The starting design is a 63-residue minibinder, two helices joined by a loop, that rests with both helices against CheD, a probable bacterial chemoreceptor glutamine deamidase.

Target sequence: MPQILVKLADMTVSGNPEDLLVVYGLGSTAAVLLYDKETRVGGIAHFMLPSSTSEPRRALEYPAMYADVAIPRLVESCIGKGACRESLTARLAGGSILMGQGISRSISEGNIATARQVLEKLAIPLTAENTGGNHNRAVRMEIATGKTVVRRPDGGWEEMA

Starting binder: MTEEELSELQRELLDINSRGMDRIAKMPESEDKERAADRLTGVIQAMVLAAWAGKRAIIRARQ

Folding the sequences together gives this model.
């Protein structure tokens, strides 16, 4: 099964049922995973920071770096690939607090809070989360089915509801 | 450090991370692959903190 790696500060959308979208390296960063069961179009954005408002030039260069830009862009990219907006649902993963420092916590919590707020504003249902804690994450989403799994701390893979 | 220097550093770090992720994606499923991915998470975390700290330093210097 060909894996398509969604890179840091980037996003990928696919309607190809052979594709498996994969994100590695979820610490304080986070990923939003969109899927439309009706069209079998899905996508993932892997963002680093919550808000683009103090860095407009950098947001033009790296729109997927910021949750508040990445998520609307991912929605529009799914629609451009044929997804029906009314059928899109979302899952959210990441935002662990690995180092225990206030800055790291602020970034982690900000990424998750901003993702929730943006999805709510866009009226896209957030159907599952795997966030917080103090461990690394990886996620995989099968385009054919929308099946999404997250790597557990013990090394196994767990399906997101 | 100037805003331009910070942006250039971050582009280079993103490129290094992208090449590392490409190498990991080609590995067969194994504990070695998962350990490599875990190490790269640490690098990503450092990149996030550097981006945040660099932005704050530039903003403070403008004041």
């Amino acid at each position: 099964m060909p894996q398509i790696l969604v890179k840091l500060a980037d996003m990928t959308v696919s309607g190809n049922p052979e594709d498996l979208l994969v994100v590695y390296g979820l610490g304080s960063t986070a990923a939003v995973l969109l899927y439309d069961k009706e069209t079998r179009v899905g996508g993932i954005a892997h963002f680093m920071l919550p808000s683009s408002t103090s860095e407009p030039r950098r947001a033009l260069e790296y729109p997927a770096m910021y949750a508040d830009v990445a998520i609307p862009r991912l929605v529009e990219s799914c629609i451009g690939k044929g997804a029906c907006r009314e059928s899109l649902t979302a899952r959210l993963a990441g935002g662990s607090i690995l180092m225990g420092q206030g800055i790291s916590r602020s970034i982690s919590e900000g990424n998750i809070a901003t993702a929730r707020q943006v999805l709510e504003k866009l009226a896209i249902p957030l159907t599952a989360e795997n966030t917080g804690g103090n461990h690394n994450r990886a996620v995989r989403m099968e385009i054919a089915t929308g099946k999404t799994v997250v790597r557990r701390p013990d090394g196994g893979w767990e399906e997101m509801a | 450090m100037t805003e331009e220097e910070l942006s250039e550093l971050q582009r280079e770090l993103l490129d290094i991370n992208s090449r590392g992720m490409d190498r990991i994606a080609k590995m067969p499923e194994s504990e070695d692959k998962e350990r490599a991915a875990d190490r790269l998470t640490g690098v990503i975390q450092a990149m996030v903190l550097a981006a945040w700290a660099g932005k704050r330093a530039i903003i403070r210097a403008r004041q």

The first helix lies along the target's Leu5, Lys7 and Leu8 and reaches its Arg58, Glu61 and Tyr62. The second runs from the target's Arg151 and Tyr24, past its Gly25 and Ser28, to its Met48 and Ile107. All structures here are computed, so every effect on binding is a prediction, not a measurement. Each round mutates the baseline, the best binder so far.

What does Arg11→Tyr + Ala25→Leu + Gln45→Tyr + Val48→Pro do? Binder Arg11 forms a salt bridge with target Glu61, and Ala25 grazes target Gln3 and Leu5. Binder Gln45 hydrogen-bonds to target Ser28 and Ser104, and Val48 rests on target Met48 and Ile107.

The modelled interface deteriorates sharply, and no reliable pose emerges. Proline inside a helix is a plausible cause, as is the loss of the salt bridge, but their effects cannot be separated.

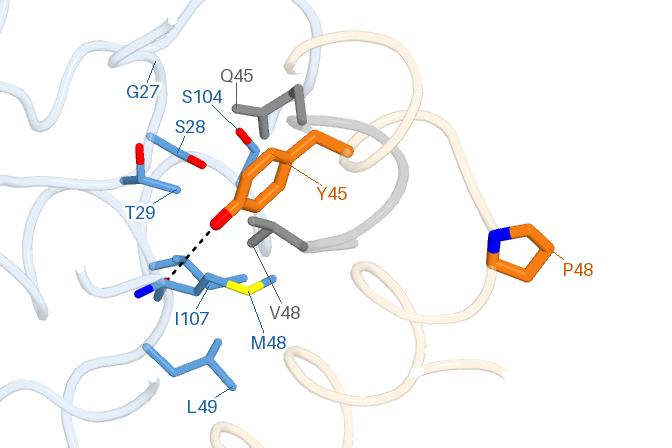
Gln45→Tyr + Val48→Pro near target Ser28, Met48 and Ile107, with old side chains gray, new ones orange and target residues blue. In every panel, a dashed line is a polar contact in that particular model; the text goes by what most predictions agree on, which may be fewer bonds.

How does Arg11→Lys + Asp38→Ile + Ile44→Arg + Val48→Ala fare? Besides changing positions 11 and 48, it replaces binder Asp38, hydrogen-bonded to target Asn136, and Ile44, which lies against target Leu8 and Gly25.

Again the modelled interface deteriorates severely, leaving the binder's placement uncertain. A long, charged side chain may fit poorly beside target Leu8, while alanine offers less nonpolar surface than valine.

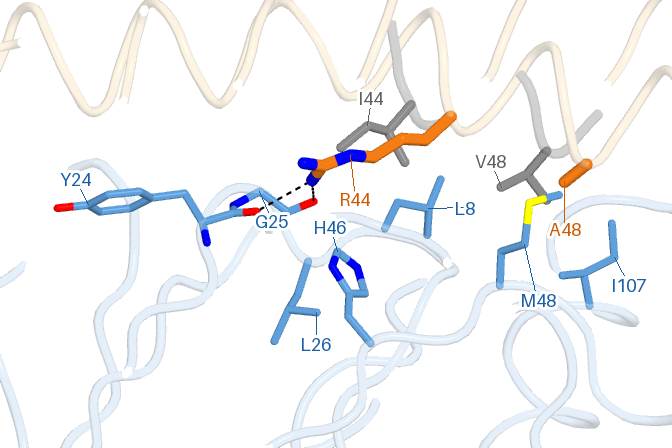
Ile44→Arg + Val48→Ala near target Leu8, Gly25 and Met48.

What follows from Thr41→Tyr + Ile44→Asp + Leu49→Tyr + Lys55→Asn? Binder Thr41 touches target Gly25 and Asn136, Ile44 touches target Leu8 and Gly25, Leu49 skims target Ile103 and Ile107, and Lys55 meets target Ser54 and Glu55.

The modelled interface deteriorates. Binder Tyr41 extends to target Gly27 and Leu98, Tyr49 leans on target Ile103, and Asn55 hydrogen-bonds to target Arg58. Binder Asp44 retains only target Leu8, and a charge against that leucine may outweigh the added contacts.

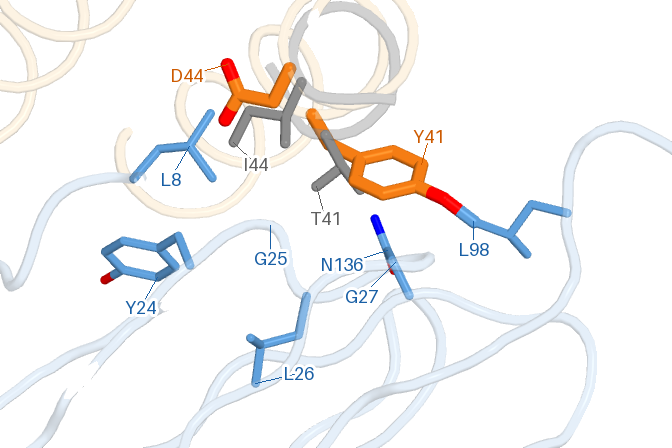
Thr41→Tyr + Ile44→Asp near target Leu8, Gly25 and Leu98.

What happens with Glu34→Trp, where the binder's second helix has a salt bridge to target Arg151?

The modelled interface improves greatly, and this design becomes the baseline. The pose shifts, with the tryptophan lying against target Tyr24, Ala138, Arg151, Arg152 and Pro153. Its broad ring probably suits this patch of aromatic, proline and arginine surfaces, though the repositioning may also contribute.

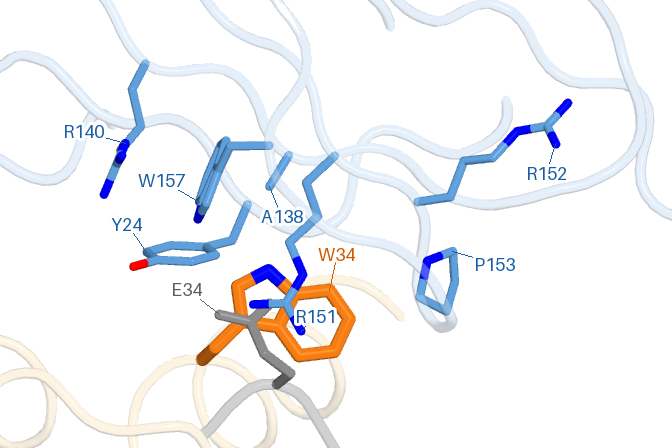
Glu34→Trp beside target Tyr24, Arg151 and Pro153.

What about Asp38→Arg? In the new pose, binder Asp38 only brushes target Tyr24, Gly25 and Asn136.

The modelled interface is essentially unchanged. The arginine reaches target Asn136 and Pro153 but finds no salt bridge, which may explain why the extra length brings no gain. Asp38 stays.

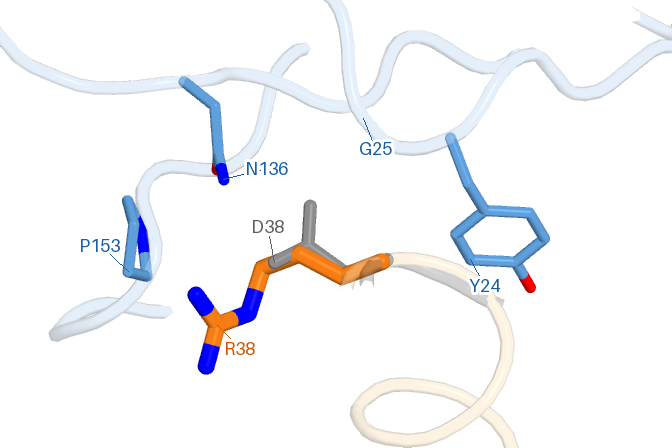
Asp38→Arg near target Asn136 and Pro153.

Where does Ser7→Asp + Asn17→Gln + Gln45→Arg + Trp52→Tyr lead? Binder Ser7 has a backbone hydrogen bond with target Arg58, and Asn17 touches target Leu8. Binder Gln45 hydrogen-bonds along the target's loop from Gly25 to Thr29, and Trp52 covers target Leu49 and Ile107.

The modelled interface improves, and all four mutations enter the baseline. Binder Asp7 forms a salt bridge with target Arg58, and Gln17 bonds to the backbone of target Leu8. Binder Arg45 lies against target Leu8, Gly27, Thr29 and Met48, bonding to Asn136 and the Gly25 backbone, while Tyr52 meets target Leu49 and Glu55. Better charge pairing and longer reach could both help, but no single mutation can be credited.

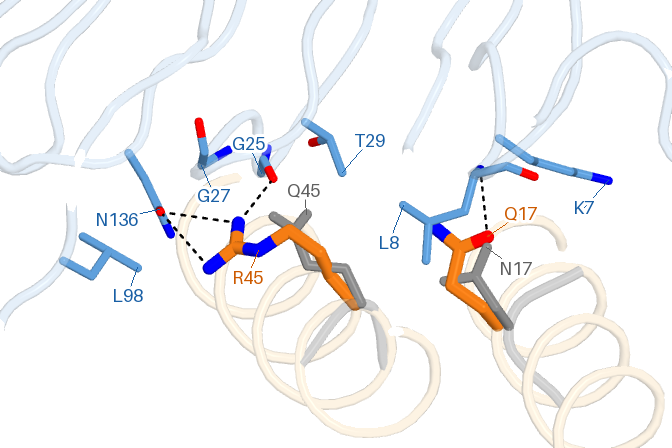
Gln45→Arg + Asn17→Gln near target Leu8, Gly25, Thr29 and Asn136.

How does the complex respond to Leu14→Ser + Ala25→Leu + Arg45→Lys + Leu49→Ile? Binder Leu14 sits among target Leu8, Ala9 and Tyr62, and Ala25 touches target Leu5. Binder Arg45 lines the target's Gly25 loop, and Leu49 meets target Met48, Leu49 and Ile107.

A steep deterioration of the modelled interface follows, with no dependable pose. Serine gives up nonpolar bulk, and lysine lacks arginine's branched hydrogen-bonding tip. Either may matter, as may crowding at position 25.

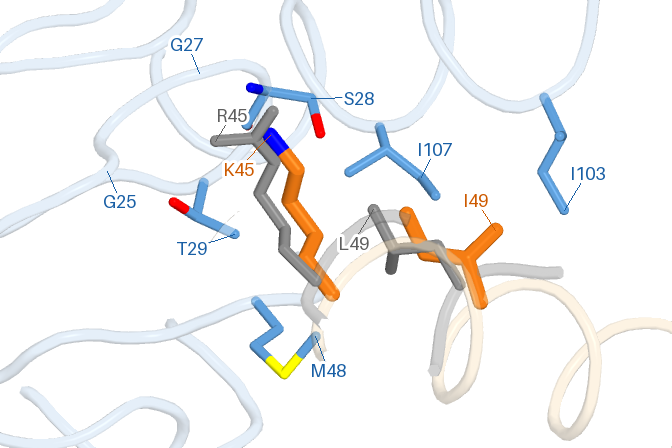
Arg45→Lys + Leu49→Ile near target Gly25, Met48 and Ile107.

What comes of the reversal Trp34→Glu, with the binder's ring now against target Tyr24, Arg151, Arg152 and Pro153?

The modelled interface holds about level. Binder Glu34 touches target Tyr24 and pairs with Arg151, while binder Asp38 also pairs with that arginine and bonds to the target's Gly25 backbone. This polar arrangement may compensate for the ring, so tryptophan's earlier advantage seems to depend on the rest of the binder. The baseline keeps Trp34.

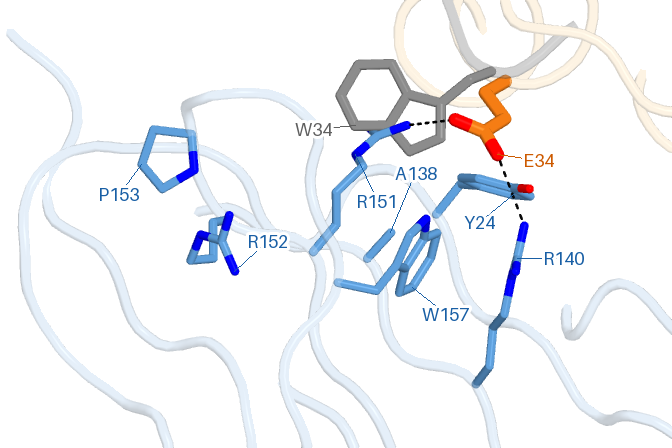
Trp34→Glu beside target Tyr24, Arg151 and Pro153.

What is the effect of Glu29→Gln, at a binder loop residue that hydrogen-bonds to target Gln3?

Little changes in the modelled interface. Glutamine preserves the bond and rests against the same residue, suggesting that this contact needs no charge. The mutation is not retained.

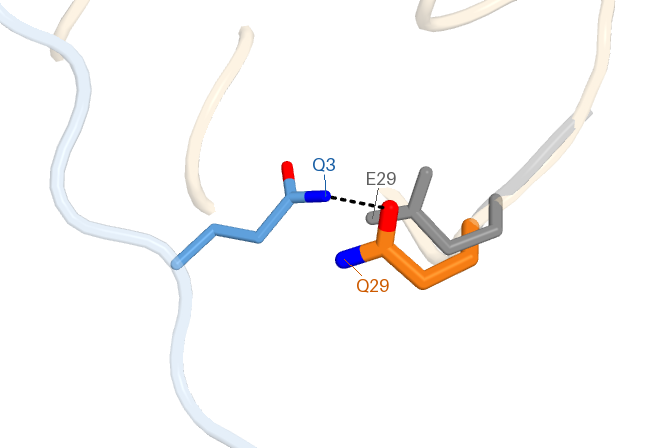
Glu29→Gln beside target Gln3.

How does Gln17→His + Glu29→Pro + Glu31→Tyr + Trp34→Glu turn out? Binder Gln17 bonds to the target's Leu8 backbone and Glu29 to its Gln3. Binder Glu31 pairs with target Arg151, and Trp34 covers the patch around it.

The modelled interface stays much the same, so the baseline stands. Binder His17 maintains the backbone bond, while Pro29 and Tyr31 make no lasting contact. Binder Glu34 and Asp38 again engage target Arg151, possibly standing in for Glu31. The loop's bond to target Gln3 appears dispensable here.

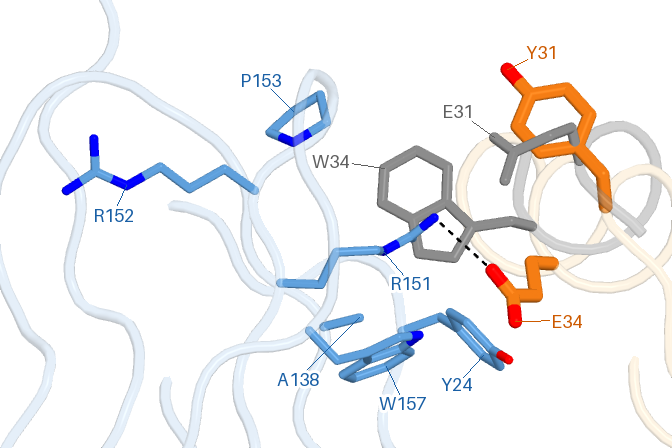
Trp34→Glu + Glu31→Tyr near target Tyr24, Arg151 and Trp157.

What does Leu49→Tyr do alone, at the binder position facing target Met48, Leu49 and Ile107?

It leaves the modelled interface about as good as before and is not adopted. Tyrosine keeps those neighbours, adds target Ser28, Thr29 and Ile103, and bonds to the target's Met48 backbone. There is apparently room for a ring, but the contacts do not explain the lack of gain.

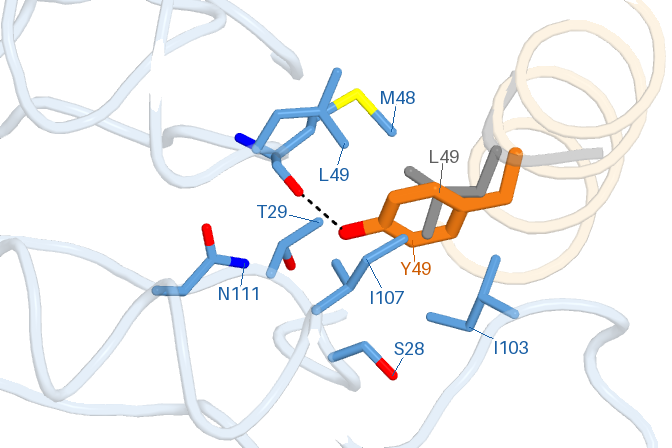
Leu49→Tyr near target Met48, Leu49, Ile103 and Ile107.

What results from Arg11→Lys + Met21→Leu + Lys33→Leu + Arg45→Asn? Binder Arg11 contacts target Glu61 and Tyr62, and Met21 spans target Leu5, Lys7 and Tyr24. Binder Lys33 bonds to target Gln3, and Arg45 reaches from target Leu8 to Met48 and Asn136.

The modelled interface deteriorates markedly. Binder Lys11 keeps the salt bridge but loses target Tyr62, Leu21 loses target Tyr24, and Leu33 has no stable partner. Binder Asn45 retains only target Leu8 and the Gly25 backbone. Shorter side chains probably leave gaps in several places at once.

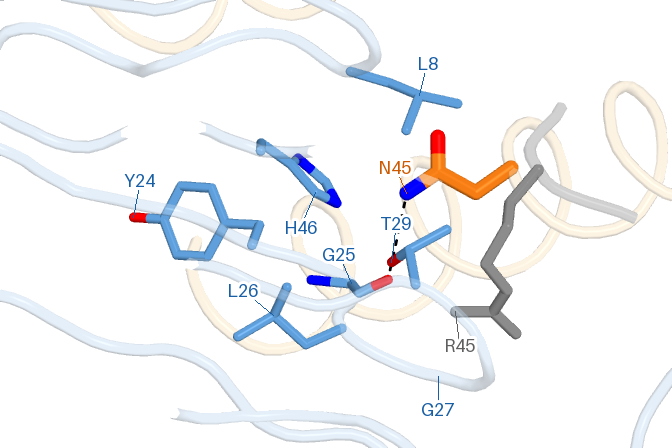
Arg45→Asn near target Leu8, Gly25, Gly27 and Thr29.

What happens with Lys55→Trp, given that the binder's lysine pairs with target Glu55 while lying near the positive target Arg58?

Here the modelled interface deteriorates. Tryptophan finds no consistent contact, so the salt bridge is lost with nothing in return. That attraction seems to be worth more than relief from the neighbouring positive charge.

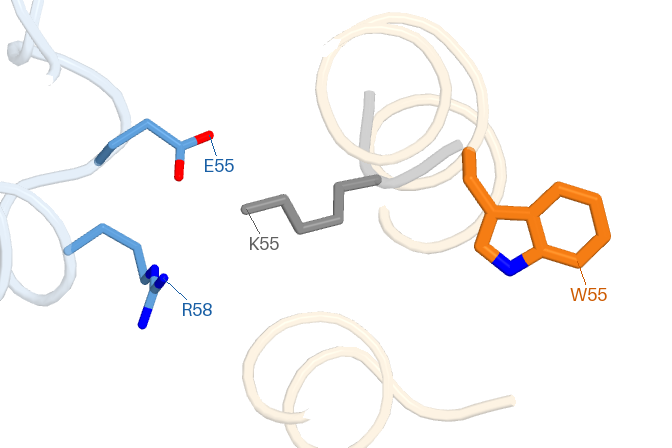
Lys55→Trp near target Glu55 and Arg58.

How does Ala53→Lys fare, at a binder position that scarcely reaches target Ile103?

The modelled interface neither improves nor deteriorates appreciably, and Ala53 remains. Lysine rests against target Ile103, probably too peripheral a contact to matter.

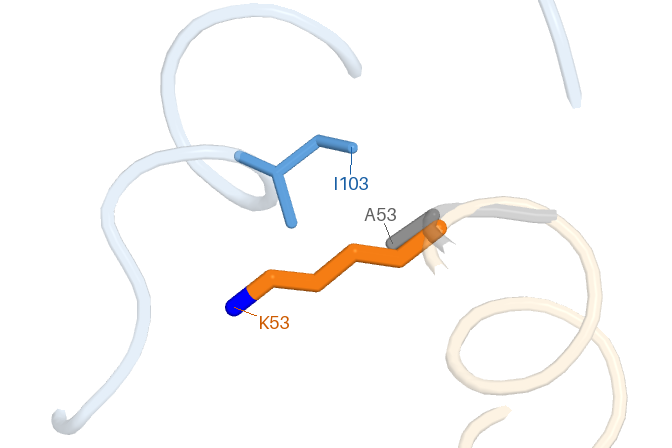
Ala53→Lys beside target Ile103.

What about Leu49→Val, replacing the binder leucine that touches target Met48, Leu49 and Ile107?

The result is a deterioration of the modelled interface. Valine only grazes target Ile107. Since the larger tyrosine is tolerated, this position probably needs enough length to reach the nonpolar patch; valine is also less favourable in helices.

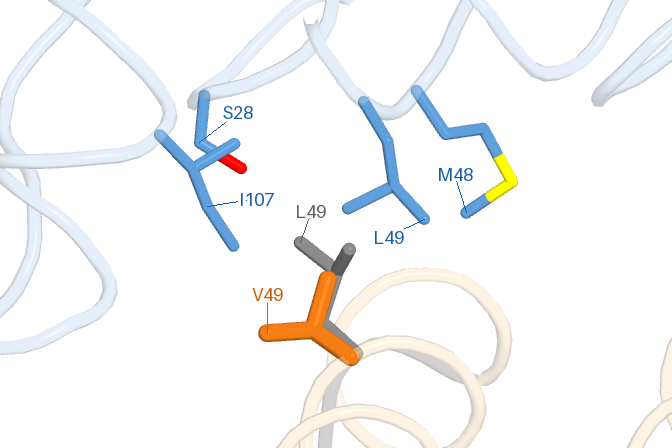
Leu49→Val near target Met48, Leu49 and Ile107.

What follows from Gln10→Tyr + Arg11→Glu + Arg45→Ser + Leu49→Tyr? Binder Gln10 bonds to target Arg58, and Arg11 pairs with target Glu61. Binder Arg45 lines the target's Gly25 loop, and Leu49 meets the patch around target Met48.

The modelled interface deteriorates by a wide margin. Binder Tyr10 lies against target Arg58 and Met65, and Tyr49 again covers its patch. However, binder Glu11 puts a negative charge beside target Glu61, and Ser45 hardly reaches the target. Those two are the likeliest causes, particularly as Tyr49 alone is neutral.

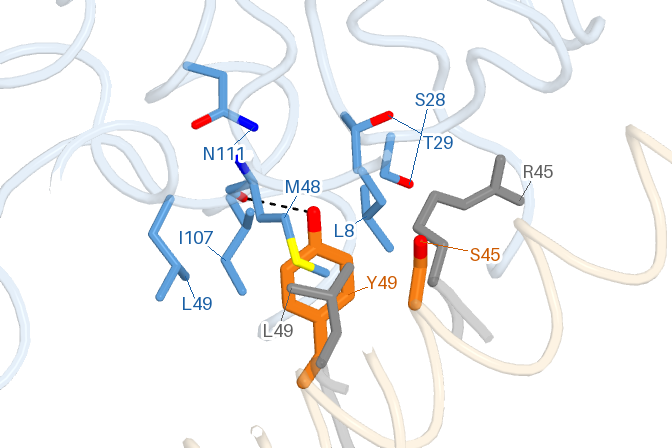
Leu49→Tyr + Arg45→Ser near target Leu8, Thr29, Met48 and Ile107.

What does Ile44→Glu do, where the binder's isoleucine rests on target Leu8?

The modelled interface deteriorates sharply, and the pose shifts. Glutamate still touches target Leu8 and gains hydrogen bonds to target Thr29 and the Gly27 backbone, while binder Gln10 loses its bond to target Arg58. The new bonds probably cannot repay the cost of burying a charge, a reading consistent with the rounds that include aspartate or arginine here.

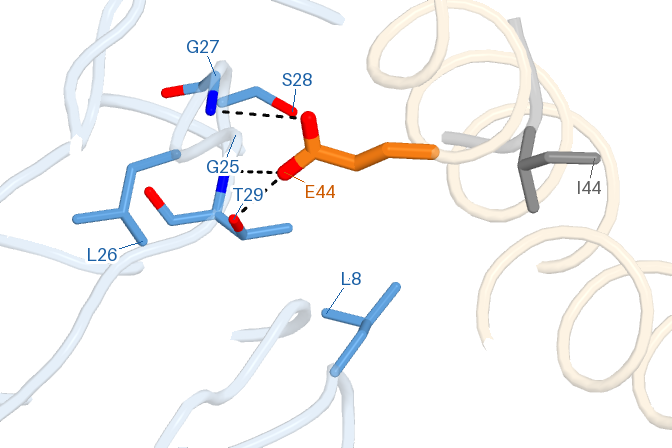
Ile44→Glu, with the old binder laid onto the new pose, near target Leu8, Gly27 and Thr29.

The best design overall carries Ser7→Asp + Asn17→Gln + Glu34→Trp + Gln45→Arg + Trp52→Tyr. Its modelled interface is confidently placed and greatly improved over the start.

Final binder: MTEEELDELQRELLDIQSRGMDRIAKMPESEDKWRAADRLTGVIRAMVLAAYAGKRAIIRARQ

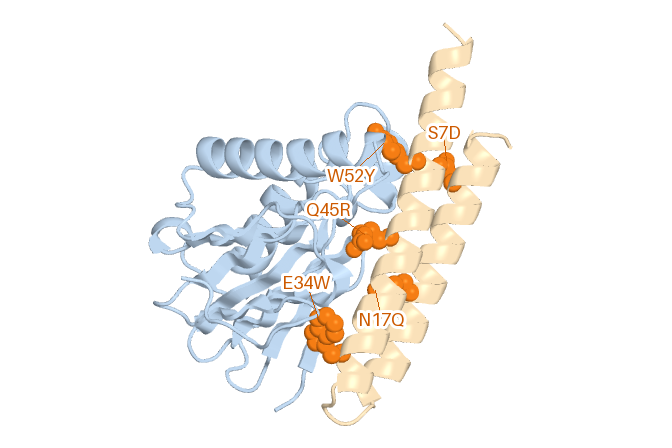
The whole final complex, target pale blue and binder pale orange, with side chains that differ from the start as orange spheres.

The predictions favour nonpolar packing around target Leu8 and Met48, supplied by binder Leu14, Met21, Ile44, Val48 and Leu49. The evidence is clearest at binder position 44, which suits an uncharged, nonpolar side chain, and position 49, which needs the reach of leucine or tyrosine. Facing target Tyr24 and Arg151, binder position 34 can use tryptophan or, in the improved design, glutamate supported by Asp38.

They also favour a long hydrogen-bond donor, binder Arg45, along the target's Gly25 loop, and complementary charges: binder Asp7 against target Arg58, Arg11 against target Glu61, and Lys55 against target Glu55. Of these, only Lys55 is tested alone. Binder positions 29, 38 and 53 appear more permissive. The models argue against a charge at binder position 44, shortening positions 45 or 49, an acid facing target Glu61, and probably proline within the second helix. Extra contacts alone do not ensure better predicted binding.